# Editing a nanobody against a Megasphaera DUF1492 protein

The target is a DUF1492 domain-containing protein from Megasphaera.

Target sequence: MTATEYLESIRRLDVRLRMKEKERACVEQDICSIQAIDYSKDHVSGTHTADIADKITRLDDIIAEIEREWDELINRRAAARRLIRTMPDGIGQELLIAVYVRARDIHEVADDMHVSRSQFYRMRMAAIQEFAPYYHKLGQIGTP

Starting nanobody, numbered sequentially along the chain: EVQLVESGGGLVQAGGSLRLSCVASGINLDNNVLAWYRQPPGNERDWVATIDVTTAYYADSVKGRFTVSRDNAKNTLYLQMNSLEPEDTATYYCWDDQTDIWGQGTLVTVSS

Modelled complex:
């Protein structure tokens, strides 16, 4: 596993969780909309009731997935942060933590660093190159 | 005014292909975290695919069949859908994580 693949794997877990949290929000919104209709108008029996039960089941499934993946993310963030902190202190270390450990929006990080998008991309590549020897030196297994 | 507009939906036979587009106006999608969701008739909105800069992630149900991509010059997100199945029938929405804005959706119907 390359240093790039390692760092991207951490961010991927966070981004996937945000996608699941957005699914959760959509299902919650749908349930709230159906319940508001029930209170304001005559109840439509049958399909409407089944829709709510199906949506509650889907919501419970999403929550269970989020809880399971959250524990994995916390542990992998902590490990990645420790590994990145073996680099010399500097802007490269800060960039890698912001982008890959905290999974911040790329453009927000670039804006906070007061650099153009193209400068940010070059800095990110340089930071990964600086990280790579520390990643490989600290016992990462298997080249392939 | 910030808008996302999906297009490219339609009726297709099982095994067919479609390419969906999502064009943004009023915002720059350049390297944003962007996603496709789909809402089957009478069901919840499910995650389909995400693109984060150049890295793509897919729901298990679409891996190997769907490809998400973007063209920053055209401010457009794409979803290439191959080997379509009736279970892929849904309204497809694009979503921008940074702004939390949805498009209006484009309907895809896959007949058996």
């Amino acid at each position: 596993m390359t240093a790039t693949e390692y760092l991207e794997s951490i961010r991927r877990l966070d981004v996937r969780l945000r996608m699941k949290e957005k699914e959760r929000a959509c299902v919650e919104q749908d349930i709230c909309s159906i319940q508001a209709i029930d209170y304001s108008k005559d109840h439509v029996s049958g399909t409407h009731t089944a829709d709510i039960a199906d949506k509650i089941t889907r919501l419970d499934d999403i929550i269970a997935e989020i809880e399971r993946e959250w524990d994995e993310l916390i542990n992998r963030r902590a490990a990645a942060r420790r590994l990145i902190r073996t680099m010399p202190d500097g802007i490269g270390q800060e960039l890698l933590i912001a982008v890959y450990v905290r999974a911040r929006d790329i453009h927000e990080v670039a804006d906070d660093m007061h650099v153009s998008r193209s400068q940010f991309y070059r800095m990110r590549m340089a930071a990964i190159q600086e990280f790579a020897p520390y990643y490989h030196k600290l016992g990462q297994i298997g080249t392939p | 005014e910030v808008q996302l507009v999906e297009s490219g939906g339609g009726l297709v036979q099982a095994g067919g292909s479609l390419r969906l587009s999502c064009v943004a106006s009023g915002i720059n999608l350049d390297n944003n975290v962007l996603a496709w969701y789909r809402q089957p008739p009478g069901n919840e909105r499910d995650w389909v695919a995400t693109i984060d800069v150049t890295t793509a992630y897919y729901a298990d149900s679409v891996k190997g069949r769907f490809t998400v991509s973007r063209d920053n010059a055209k401010n457009t997100l794409y979803l290439q859908m191959n080997s379509l199945e009736p279970e892929d029938t849904a309204t497809y929405y694009c979503w921008d994580d940074q702004t939390d804005i949805w498009g209006q959706g484009t309907l895809v119907t896959v007949s058996s």

All structures here are computer models, and the binding outcomes drawn from them are predictions, not measurements.

## Variant 1

D30→N + A35→S, both in the binder's CDR1, is expected to hurt binding severely. In the parent sequence, D30 forms a salt bridge with target R117 and a backbone hydrogen bond to target H107, while A35 only grazes target M19. Asparagine keeps aspartate's shape without its charge, so losing the salt bridge is a plausible cause. However, the variant cannot be placed reliably on the target, and either edit could be responsible.

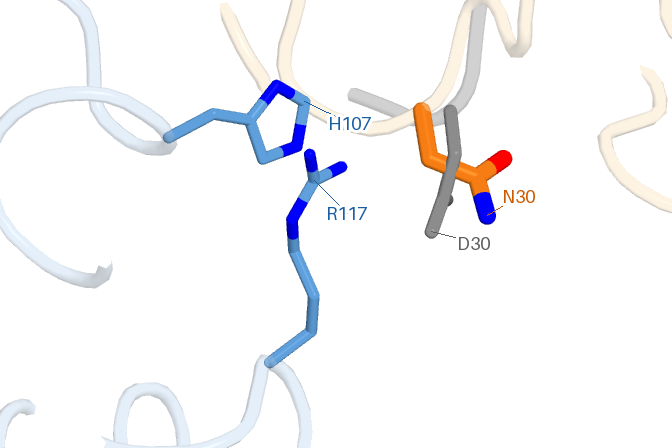
D30→N is overlaid on the parent's pose near target H107 and R117, with the old side chain gray, the new one orange and target residues blue. Dashes in these pictures mark polar contacts in a single prediction; the description keeps to bonds found in a majority of the models.

## Variant 2

N31→K + D100→S gives a far poorer predicted binder. N31 in CDR1 has only marginal contact with target H107, whereas D100 in CDR3 pairs with target K22. Serine gives up that charge pairing, and lysine may bring an unwelcome positive charge near target R117. Both explanations are inferences, since no dependable complex emerges.

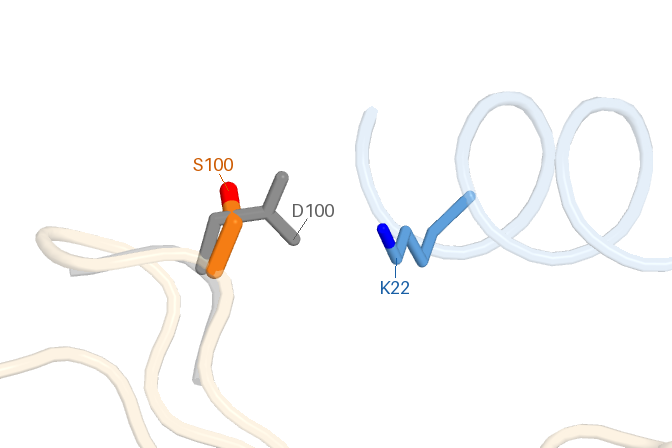
D100→S is superimposed on the parent's pose beside target K22.

## Variant 3

With D52→N + D97→G + Q98→N, the nanobody is predicted to bind much more weakly. D52 in CDR2 and D97 in CDR3 form salt bridges with target R11 and R18, respectively, and binder Q98 rests against target D105. The edits remove both negative charges, and glycine may also loosen CDR3. The new arrangement is too uncertain to show which matters.

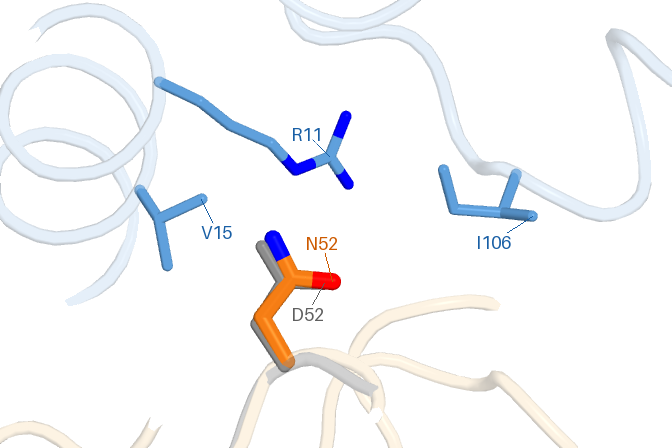
D52→N is laid over the parent's pose with target R11, V15 and I106.

## Variant 4

D30→E + D97→T is also a much poorer predicted binder, with no trustworthy placement. Glutamate retains the charge that pairs with target R117, but its extra length could spoil the geometry. Threonine cannot replace the salt bridge to target R18. Because the edits come together, we cannot tell whether glutamate alone would be tolerated.

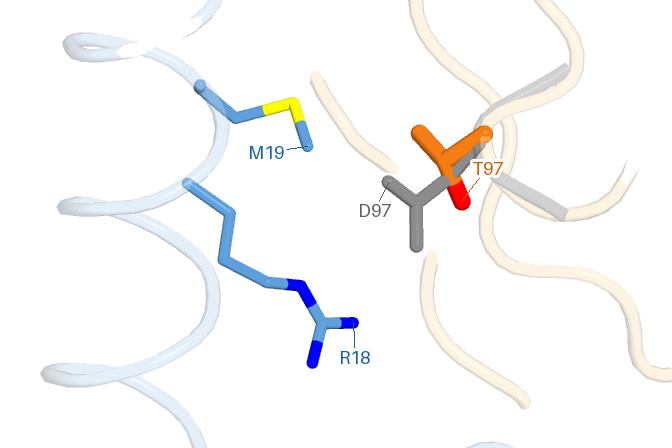
D97→T is overlaid on the parent's pose next to target R18 and M19.

## Variant 5

N31→D + Q98→N is expected to help. Where N31 merely brushes target H107, D31 makes a salt bridge with target R117 and a hydrogen bond to target Y121. In CDR3, the shorter N98 hydrogen-bonds to target D105, against which Q98 simply rests.

Arginine's broad, positively charged end can engage several partners, which may explain why another acid suits this spot. Either edit could contribute, and both enter the parent sequence.

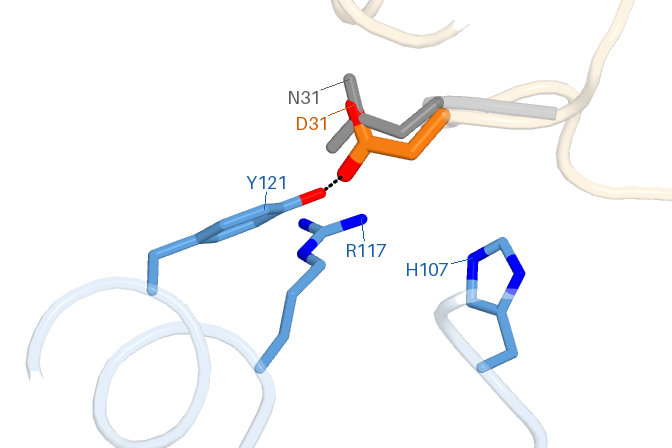
N31→D is shown with target H107, R117 and Y121.

## Variant 6

N32→H + Y57→F + D97→Q is predicted to bind far more weakly than the updated parent sequence. H32 loses N32's faint contact with target H107. In CDR2, F57 still lies against target R12 and V15 but no longer reaches R16. Q97 hydrogen-bonds to the backbone of target V15, replacing D97's salt bridge to R18 and packing against M19.

The framework suffers too: binder Y37 loses its hydrogen bond to the target M19 backbone and its contact with K22, and binder E44 leaves target V27. A new hydrogen bond apparently cannot offset such widespread losses.

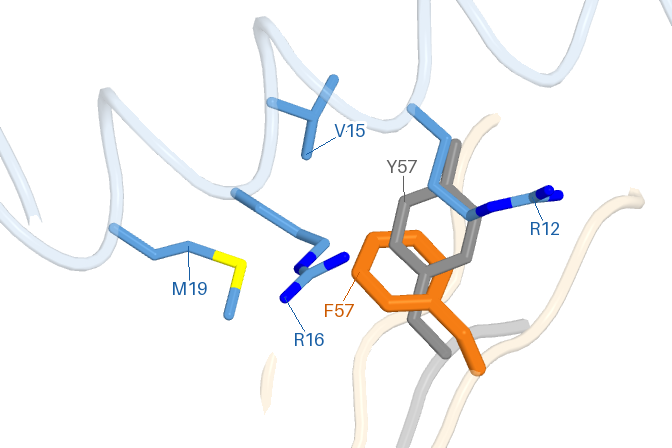
Y57→F appears beside target R12, V15, R16 and M19.

## Variant 7

D31→W + D52→Q is expected to hurt badly. In the parent sequence, D31 engages target R117 and Y121, and D52 pairs with target R11. Neither replacement is charged, and tryptophan needs much more room. Lost electrostatic attraction is a reasonable interpretation, although the model offers no reliable new contacts.

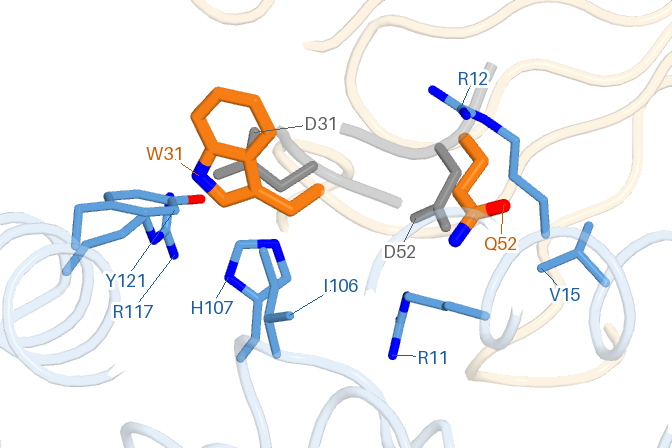
D31→W + D52→Q is shown among target R11, R12, V15, I106, H107, R117 and Y121.

## Variant 8

N32→F + V53→F makes a better predicted binder. N32 only skims target H107, but F32 lies against both D105 and H107. In CDR2, V53 scarcely reaches target I106 and Y121, whereas F53 nestles among target R11, V99, I106, Y121 and R124.

The rings probably fill space that the smaller residues leave empty. Even charged target residues can support this, because arginine offers a carbon chain and a flat face for packing. Binder D30 loses some packing against target R117 but retains its salt bridge. Both edits are carried forward.

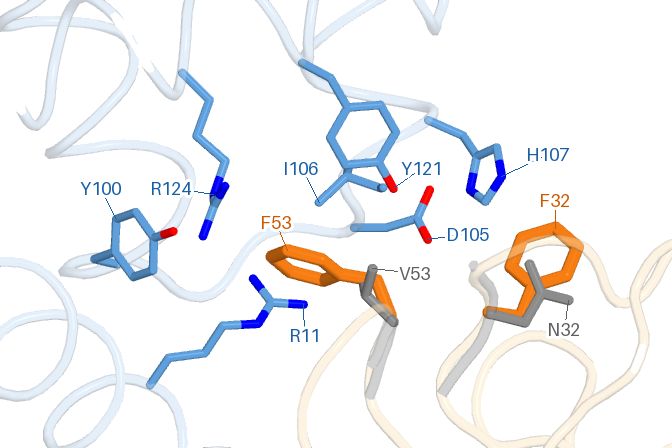
N32→F + V53→F is drawn with target R11, Y100, D105, I106, H107, Y121 and R124.

## Variant 9

After D30→G + T55→D, the design is predicted to bind much more weakly. G30 has no stable target contact, giving up the salt bridge to R117 and the backbone hydrogen bond to H107. Its neighbor D31 also loses contact with target I106. In CDR2, T55 just reaches target E8, and D55 puts a negative charge beside that acid. Lost attraction and added repulsion may both contribute.

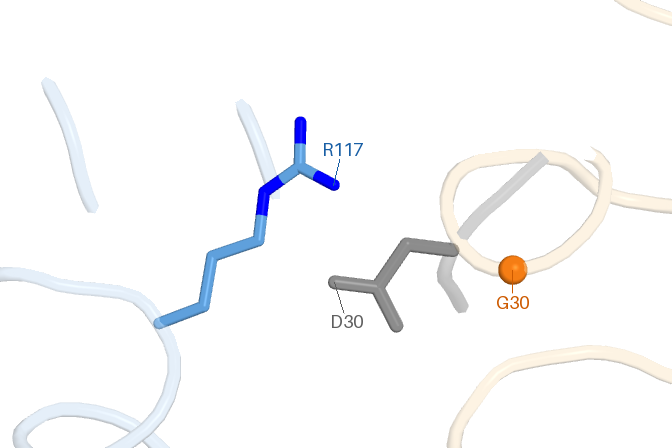
D30→G is shown near target R117.

## Variant 10

T54→I + T55→D + Y57→Q, all in CDR2, is predicted to bind more tightly. Both threonines have only glancing contact with target E8. Now I54 packs against target E8 and R11, and D55 forms a salt bridge with target R12. Q57 gives up tyrosine's contact with target V15 but stays against R12 and hydrogen-bonds to its backbone.

The same D55 sits near a like charge in variant 9, so its value seems to depend on the surrounding residues. All three edits join the parent sequence.

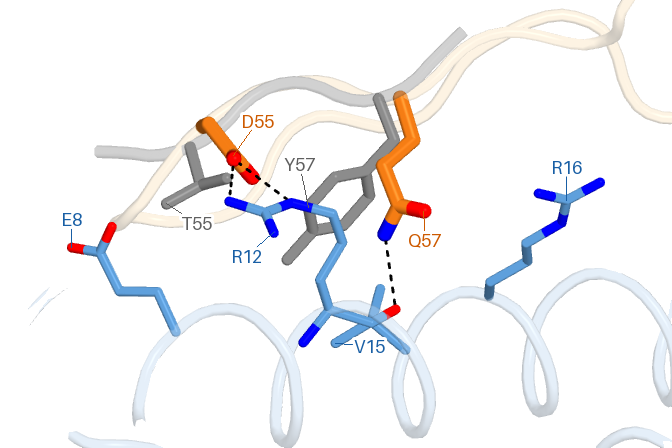
T55→D + Y57→Q appears with target E8, R12, V15 and R16.

## Variant 11

V33→Y + D52→W yields a far poorer predicted binder. V33 in CDR1 lightly contacts target R11, V15, R18 and M19, and D52 pairs with R11. The variant adopts a different orientation: Y33 hydrogen-bonds to target E8 and rests against E8 and I106, while W52 meets target I106, F120, Y121 and R124.

The bulky rings may not fit the original arrangement, and the salt bridge is gone. New contacts need not mean progress when the whole binder shifts.

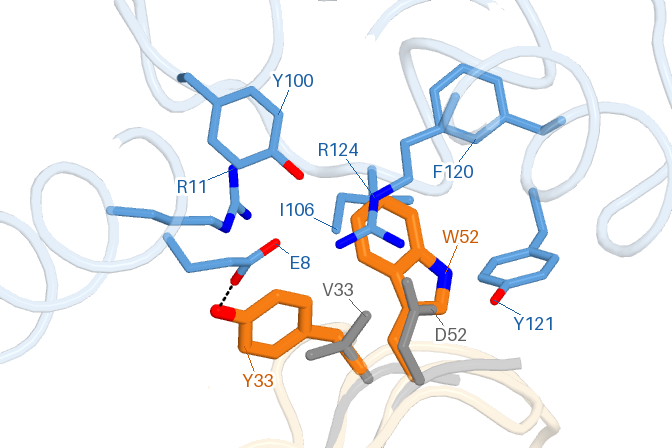
V33→Y + D52→W is shown with the old binder overlaid on the new pose, near target E8, R11, Y100, I106, F120, Y121 and R124.

## Variant 12

D31→Y + I54→H + D55→Q is expected to hurt greatly and leaves the binding orientation unresolved. It removes the acids paired with target R117 and R12, and puts a more polar ring where isoleucine lies against target E8 and R11. Poorer charge matching is a likely factor, though disrupted packing could matter too.

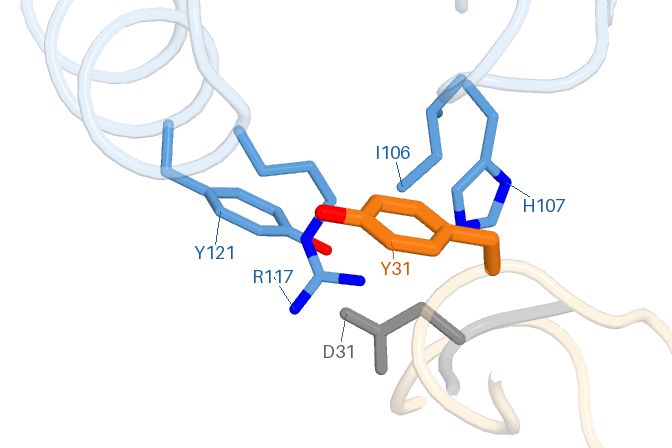
D31→Y is superimposed on the parent's pose with target I106, H107, R117 and Y121.

## Variant 13

Much weaker binding is predicted for F32→L + D52→S + D97→M. Leucine lacks the flat ring that lies against target D105 and H107, and serine cannot form a salt bridge with target R11. Methionine might preserve D97's packing against target M19, but not its charge pairing with R18. Without a credible complex, these remain chemical expectations.

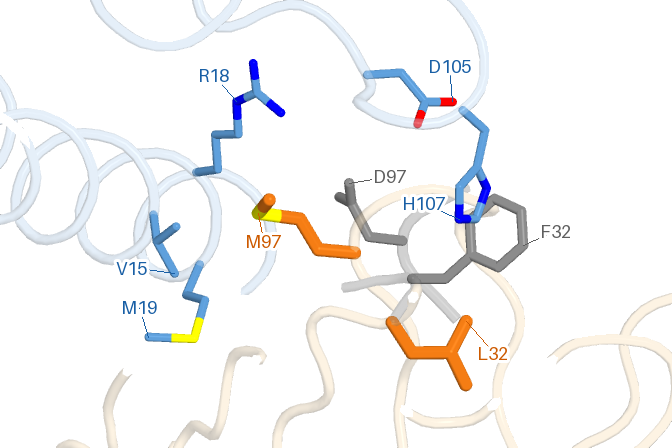
F32→L + D97→M is drawn beside target V15, R18, M19, D105 and H107.

## Variant 14

Q57→T + D100→H is a much poorer predicted binder, and its position on the target is uncertain. Threonine may be too short to make Q57's hydrogen bond to the target R12 backbone. Histidine, mostly uncharged at neutral pH, is an unlikely substitute for D100 opposite target K22. Variant 2 also loses this acid and fares badly, though neither variant isolates it.

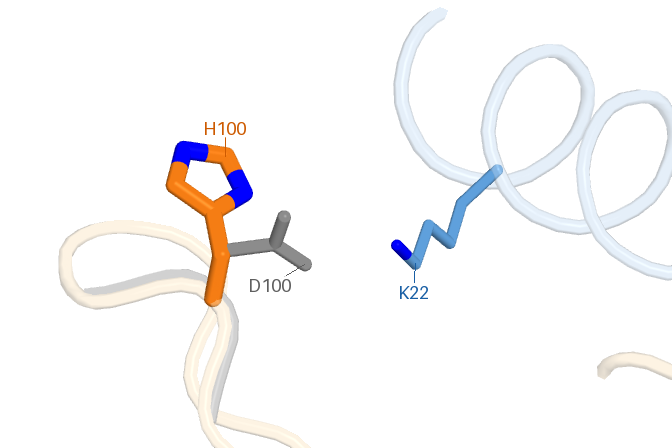
D100→H is laid over the parent's pose next to target K22.

## Variant 15

D30→S + F53→T + D97→F is predicted to bind far more weakly. The edits remove the acids facing target R117 and R18, along with the ring seated among target R11, V99, I106, Y121 and R124. No convincing complex results, plausibly because charge pairing and packing suffer together. The parent sequence stays unchanged.

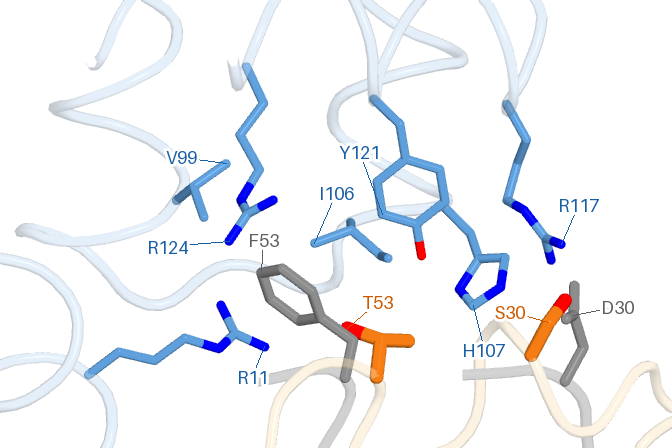
D30→S + F53→T is overlaid on the parent's pose with target R11, V99, I106, H107, R117, Y121 and R124.

## What the predictions favor

The best design is variant 10, a far better predicted binder than the starting nanobody. It carries N31→D + N32→F + V53→F + T54→I + T55→D + Y57→Q + Q98→N.

Final sequence: EVQLVESGGGLVQAGGSLRLSCVASGINLDDFVLAWYRQPPGNERDWVATIDFIDAQYADSVKGRFTVSRDNAKNTLYLQMNSLEPEDTATYYCWDDNTDIWGQGTLVTVSS

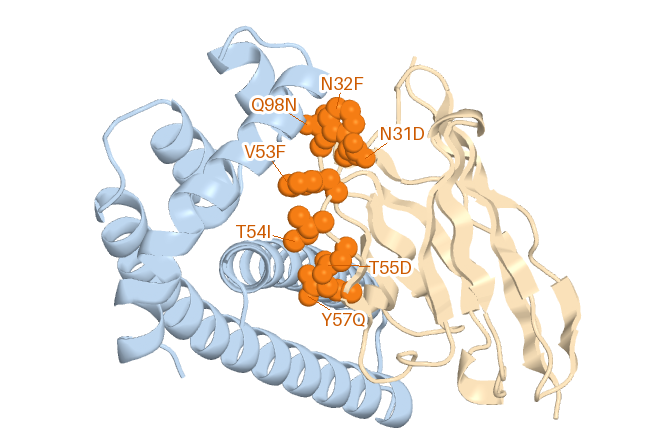
The final complex shows the target in pale blue and the binder in pale orange, with side chains that differ from the start as orange spheres.

The predictions favor acids matched to this largely helical, positively charged surface. Binder D30 and D31 pair with target R117, D52 with R11, D55 with R12, D97 with R18, and D100 with K22. Every variant replacing one of these aspartates fares much worse, although always alongside other edits.

Around those charges, the models favor aromatic rings at binder positions 32 and 53, a branched hydrophobic residue at 54, and a polar side chain at 57 that reaches the target backbone. N98 has no clear contact in the final complex. Binder Y37, W47, T50, W95 and W102 cover the target helix around M19, K22, E23 and C26, while framework E44 and D46 pair with target R58, and E44 also with K55. These positions are never varied, so their preferences remain untested.

The predictions argue against neutralizing the paired aspartates, leaving an acid near target E8 without a positive partner, or putting large rings at binder positions 33 and 52 together. They favor added bulk where it extends a marginal contact and leaves the salt bridges intact.